Nanobody substitutions against an HTH crp-type domain-containing protein

The target is an HTH crp-type domain-containing protein from a bioreactor metagenome.

Target sequence: MQYIKSLSLNSQGMNRKITMLTQKTLRENILEYLKQQTILQNSATVLLPISKKELADYLGVQRPSLFRELKNLKEEGLIEINNRSVRIVR

Starting nanobody, numbered sequentially along the chain: QVQLVESGGGSAQPGGSLRLSCAVSGSTSDVSLLGWFRQAPGKQRELVARIARDDGSTNYADSVKGRFTISRDNGWNTVYLQSNSLKPEDSAVYYCNVHVFYRAVRSAYAYWGQGTQVTVSS

Predicted complex (target, then binder):
């Protein structure tokens, strides 16, 4: 039997994302996005479901800003990133 | 809505192979990730493999790296798991899974198949 499974986090995540974009930094929005993907994907390592170009649009920033912040997060040791695979380190 | 039907499960000897298939149908244009999970009795469901639709990037559990390969047809109507060098520890119900991102409403959903049993003799 096939069924639709919708996580209640999806609705809460959308509301939180809108609030976060008006009240939080780009890096905080990236980390929140990754946390929500960890839950939705049931995995500590996130496989980005969309390109980084589309992720920039989703987060409401220009691509160079997203790429710069991802690089900063990686260099600071806050994420591990290899192509589309991303994990929050701490 | 997305419908998933798994097939290809069954019994194997240690060191043997099985090829699992998942037929993906319905409203599939917004599917973003496709994958396989498995669950043995008394254990939590665990990721086995995933593939991203847009660029084919993959992600595997460490326990299956080098033995299992996820792939798909060109139309993304079927996703496969080629499971080689099977071990008794691989015995589980295997579930097909897809993630959909509906861009118009900025919502993500997960869909699951009913599962197919894989049994590897001890």
């Amino acid at each position: 039997m096939q069924y639709i499974k919708s996580l209640s986090l999806n609705s809460q995540g959308m509301n939180r994302k809108i609030t976060m974009l008006t009240q939080k930094t780009l890096r905080e929005n990236i980390l929140e996005y990754l946390k929500q993907q960890t839950i939705l994907q049931n995995s500590a390592t996130v496989l980005l479901p969309i390109s980084k170009k589309e992720l920039a649009d989703y987060l409401g920033v220009q691509r160079p800003s997203l790429f710069r912040e991802l690089k900063n997060l990686k260099e600071e040791g806050l994420i591990e990133i290899n192509n589309r695979s991303v994990r929050i380190v701490r | 809505q997305v419908q998933l039907v798994e097939s290809g499960g069954g019994s194997a000897q240690p060191g043997g192979s099985l090829r699992l298939s998942c037929a993906v149908s319905g409203s599939t244009s917004d599917v973003s990730l496709l994958g396989w999970f498995r669950q043995a009795p008394g254990k939590q469901r665990e990721l086995v493999a995933r593939i991203a639709r847009d660029d084919g990037s993959t992600n595997y559990a460490d326990s299956v790296k080098g033995r299992f390969t996820i792939s798909r047809d060109n139309g993304w109507n079927t996703v496969y798991l080629q499971s080689n060098s099977l071990k008794p520890e691989d015995s589980a119900v295997y579930y097909c899974n897809v993630h959909v991102f509906y861009r118009a409403v900025r919502s993500a959903y997960a869909y699951w198949g009913q599962g197919t049993q894989v049994t590897v003799s001890s």

Nothing here is measured in a lab: every structure and every effect is a computed prediction.

The first variant combines D55Y and S57N in CDR2 and is predicted to impair binding. In the starting design, our first baseline, D55 forms a salt bridge with target R84, while S57 touches that arginine and hydrogen bonds to target N83. The variant cannot be placed reliably. Losing the negative charge is a plausible cause, but the two substitutions cannot be separated.

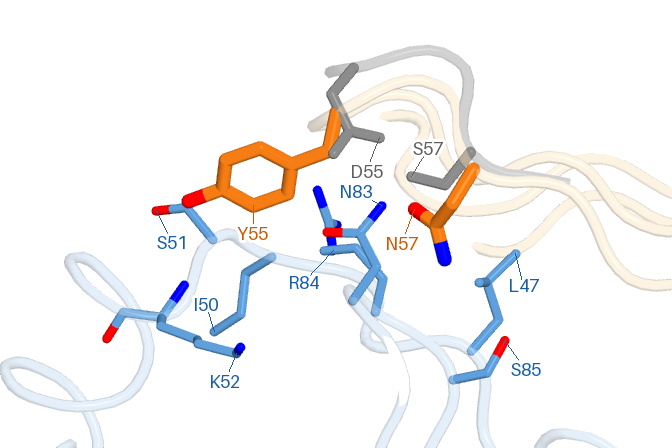
D55Y and S57N overlaid on the baseline pose near target N83 and R84, with old side chains gray, new ones orange and target residues blue. The close-ups each come from a single predicted structure, whose polar contacts are dashed; the discussion ignores those that don't recur across predictions.

Pairing L33I in CDR1 with F101Y in CDR3 leaves predicted binding about the same. I33 keeps leucine's contacts with target L47 and P49 but misses Q41, and Y101 lies against target I50 and Y58 as phenylalanine does. The binder shifts, and its D55 and S57 stop packing against target R84. These similar side chains seem tolerated together, but the baseline stays.

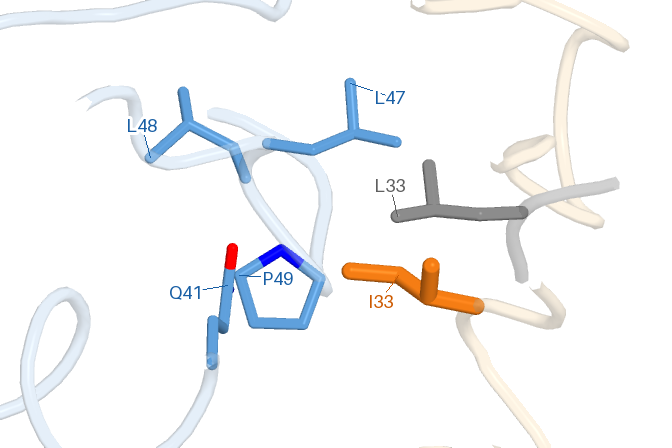
L33I beside target Q41, L47 and P49.

S57A in CDR2 is expected to make little difference. Alanine lacks the hydroxyl that bonds to target N83 and only grazes that area. As the pose moves, binder H99 trades its contact with target Q41 for one with P49 and a hydrogen bond to Q37, which may compensate. Serine is retained.

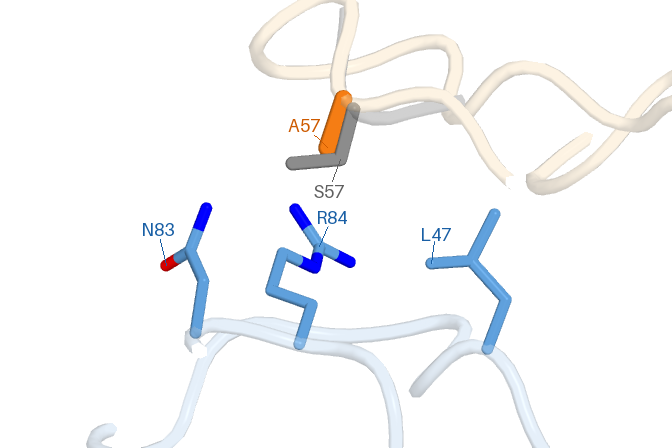
S57A with target L47, N83 and R84.

N59K, also in CDR2, is predicted to impair binding severely. The asparagine just brushes target T45, L47 and S85, and with lysine there is no dependable pose. A long, charged side chain may be a poor match for this uncharged patch.

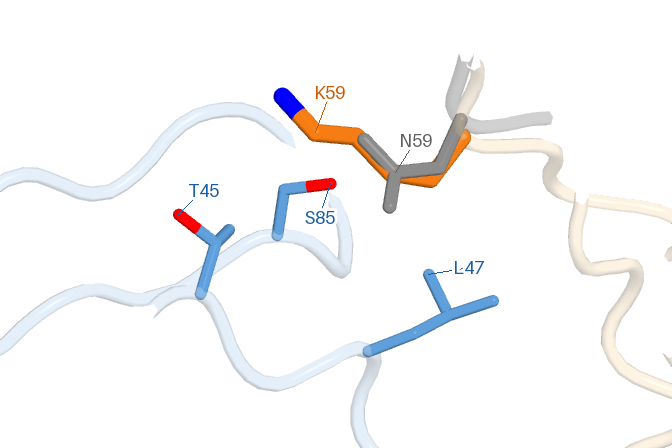
N59K near target T45, L47 and S85.

In CDR3, R103K is expected to hurt. Arginine makes a salt bridge with E54 on a target helix, and the lysine variant has no reliable placement. Since the charge is unchanged, arginine's longer reach or its broad hydrogen-bonding tip probably matters.

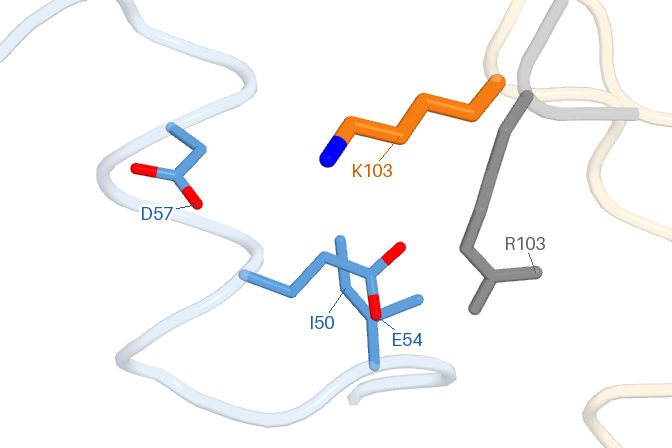
R103K overlaid on the baseline pose, with target I50, E54 and D57.

R103L is predicted to impair binding too. Leucine cannot pair with target E54, which likely explains the loss, although the pose is too uncertain to show what it does instead.

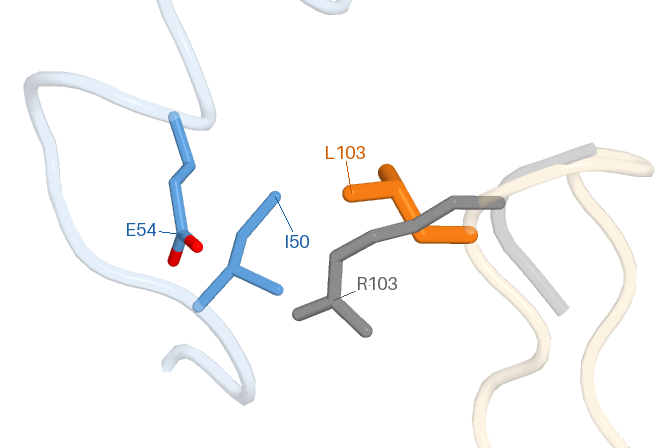
R103L next to target I50 and E54.

The CDR1 substitution S32T is predicted to improve binding and becomes the baseline. Both residues rest against target P49. Threonine's extra methyl could suit the proline ring, but the binder also shifts and its S57 loses the hydrogen bond to target N83, so the contacts give no clear explanation.

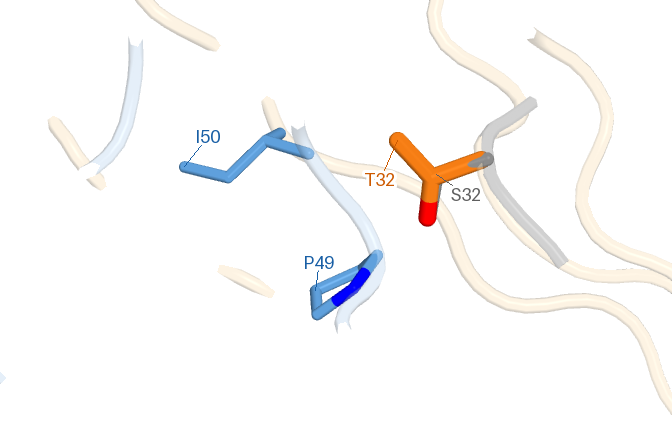
S32T beside target P49 and I50.

Repeated on this baseline, R103L is expected to hurt badly. Here arginine both packs against target E54 and forms the salt bridge, and the leucine variant again lacks a trustworthy pose. T32 apparently does not make the arginine dispensable.

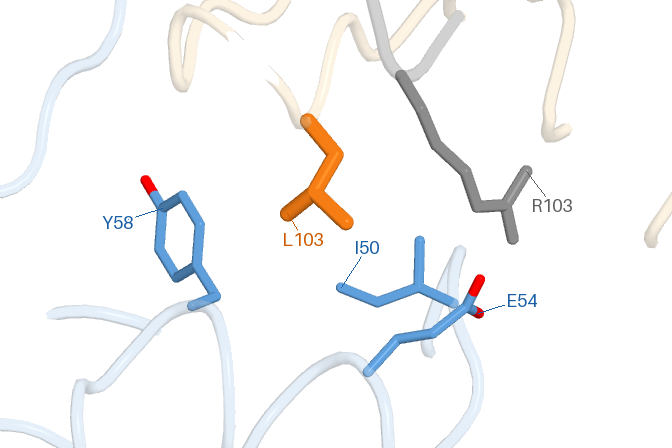
R103L with target I50, E54 and Y58.

D55V in CDR2 is predicted to impair binding. Valine still touches target R84, but aspartate's salt bridge is gone. This suggests that the charge contributes something that packing alone cannot replace.

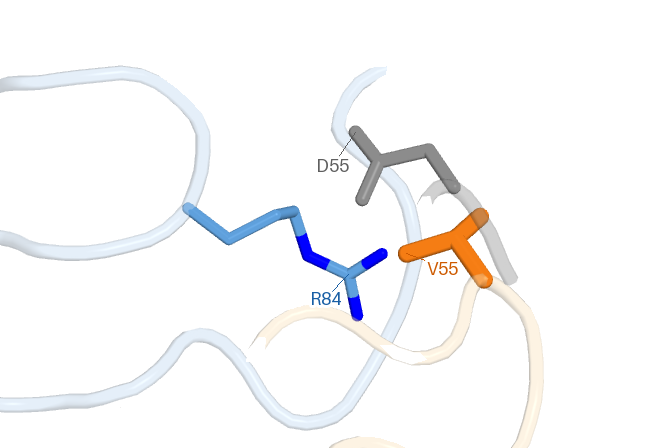
D55V next to target R84.

With R103A in CDR3, the prediction is sharply impaired binding. Alanine has neither the length nor the charge to engage target E54, and no convincing pose emerges. Lysine, leucine and alanine all fall short, pointing to a specific preference for arginine.

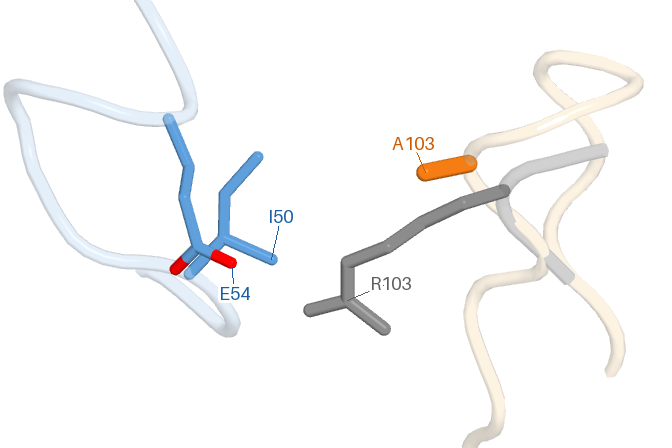
R103A near target I50 and E54.

H99K in CDR3 is expected to hurt a great deal. Histidine sits against L40 and Q41 on a target helix, whereas the lysine variant cannot be positioned with confidence. A compact, mostly neutral ring may fit there better than a flexible, charged chain.

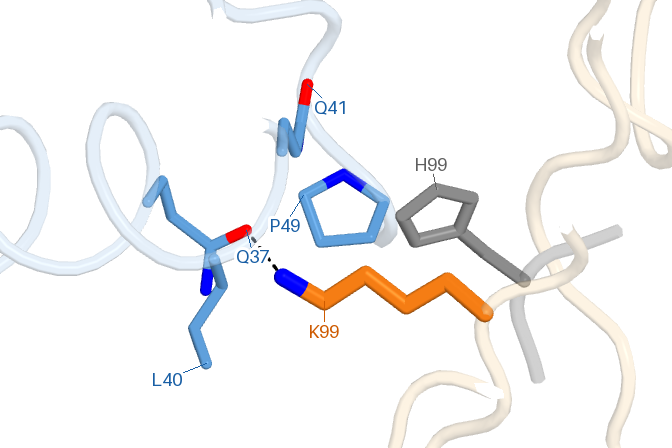
H99K among target Q37, L40, Q41 and P49.

N59I in CDR2 is predicted to improve binding greatly and is carried forward. Where asparagine hardly reaches the target, isoleucine packs against its L47. Binder R50 also rearranges, exchanging a hydrogen bond to the backbone of target T45 for one to the backbone of Q41, and packing against that residue. Given the opposite result with lysine, this spot seems to reward a hydrophobic side chain.

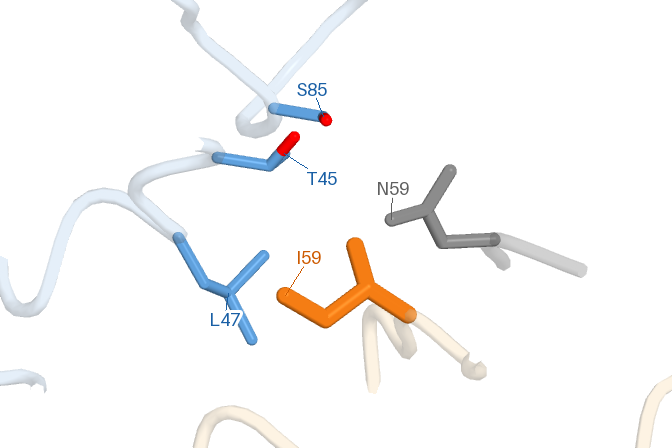
N59I with target T45, L47 and S85.

A110P in CDR3 is expected to hurt severely. Alanine contacts target L40, which proline only skims. In the shifted pose, binder T32, S57 and F101 lose their packing against target P49, R84 and Y58 respectively. New contacts, including a restored hydrogen bond from S57 to target N83, apparently cannot compensate. Proline's constrained backbone may reshape the loop.

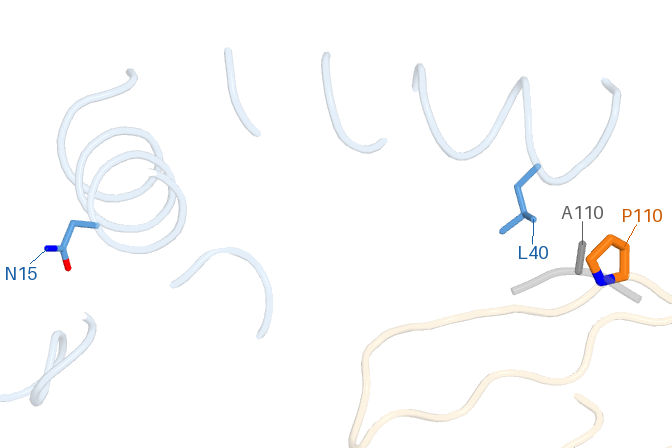
A110P near target N15 and L40.

Together, A108F and Y111L in CDR3 are predicted to improve binding, and both join the baseline. A108 makes only glancing contact with target Q37 and L40, while F108 settles against target Y33, P49, I50 and Y58. Binder S57 also regains its hydrogen bond to target N83. Neither residue at 111 contacts the target consistently. Filling a hydrophobic patch with an aromatic ring is a reasonable explanation, but neither substitution is tested alone.

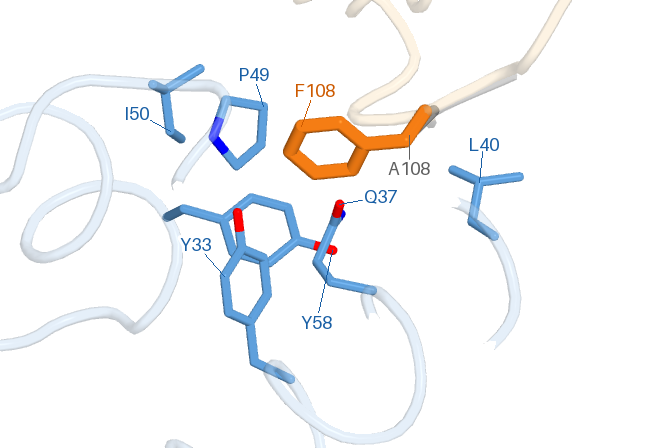
A108F among target Y33, P49, I50 and Y58.

L33A in CDR1 is predicted to impair binding heavily. Leucine spans target Q41, L47 and P49; alanine holds no steady contact, and the binder moves. Since isoleucine is tolerated in the earlier pair, hydrophobic bulk looks like the requirement.

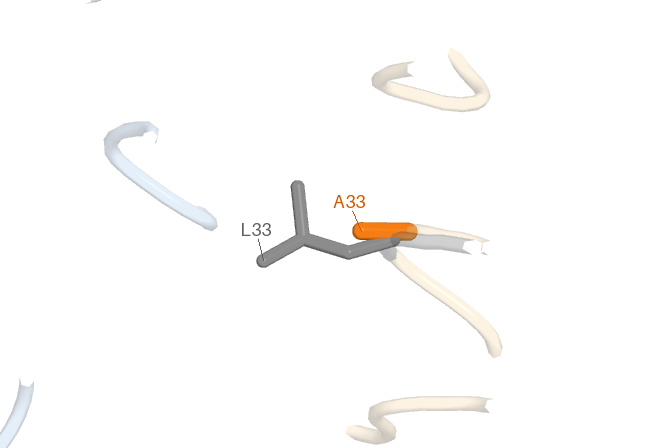
L33A with the baseline binder overlaid on the new pose and no target residue close enough to draw.

Combining I59N in CDR2 with H99D in CDR3 is expected to hurt greatly. In the baseline, I59 lies against target T45 and L47, and H99 against target L40 and Q41. Both replacements scarcely reach those partners. The pose shifts, binder S57 loses its bond to target N83, and binder R45 gains a backbone hydrogen bond to target N42. Reverting position 59 probably costs something, but the share due to H99D is unknown.

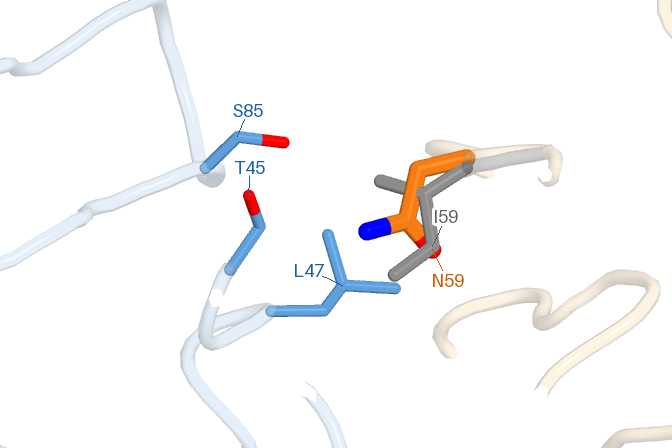
I59N near target T45, L47 and S85, with the baseline binder overlaid on the new pose.

D54L in CDR2 leaves expected binding essentially unchanged and is not kept. The salt bridge to target R84 gives way to packing against target S51 and R84, while the binder shifts and its I59 loses target T45. The new packing may offset the lost charge pair.

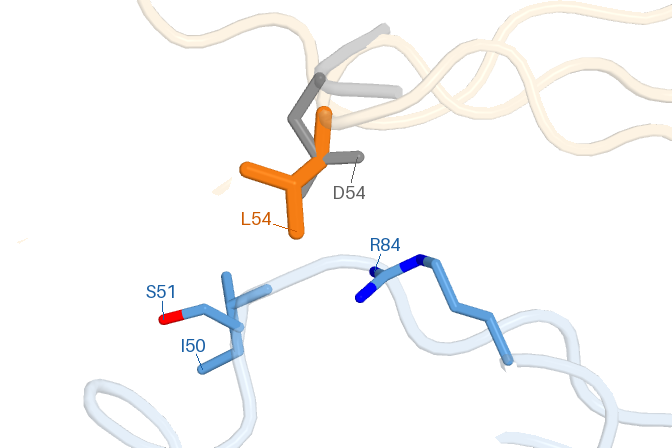
D54L near target I50, S51 and R84, with the baseline binder overlaid on the new pose.

The best design overall carries S32T, N59I, A108F and Y111L. It has a confidently modelled interface and is predicted to bind far better than the start.

Final sequence: QVQLVESGGGSAQPGGSLRLSCAVSGSTSDVTLLGWFRQAPGKQRELVARIARDDGSTIYADSVKGRFTISRDNGWNTVYLQSNSLKPEDSAVYYCNVHVFYRAVRSFYALWGQGTQVTVSS

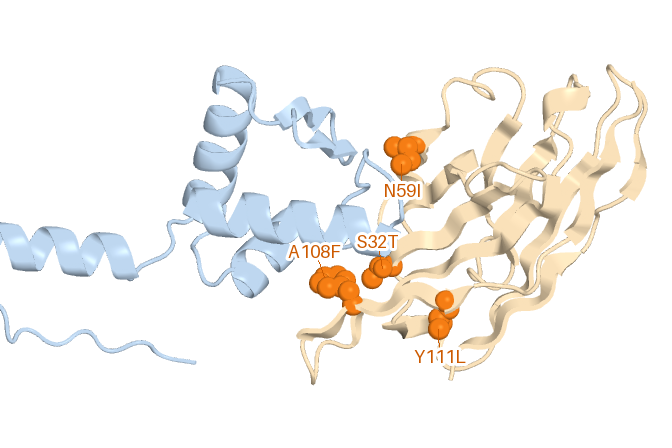
The final complex, with the target pale blue, the binder pale orange and the substituted side chains as orange spheres.

The predictions favor a binder that covers the target's L47 to I50 loop and the nearby Y33 and Y58 with hydrophobic side chains. On the binder, that means threonine at 32, leucine-sized bulk at 33, isoleucine at 59, an aromatic ring at 101 and phenylalanine at 108, the last supported only alongside L111.

Around that patch, they favor binder R103 paired with target E54, D55 paired with target R84, and H99 against target L40 and Q41. Binder R50 and R106 add hydrogen bonds to target Q41 and the Y58 backbone respectively, though their importance is untested. Binder positions 54 and 57 appear more forgiving. The changes to avoid in the binder are lysine at 59 or 99, alanine at 33, proline at 110, and losing either the acid at 55 or the arginine at 103.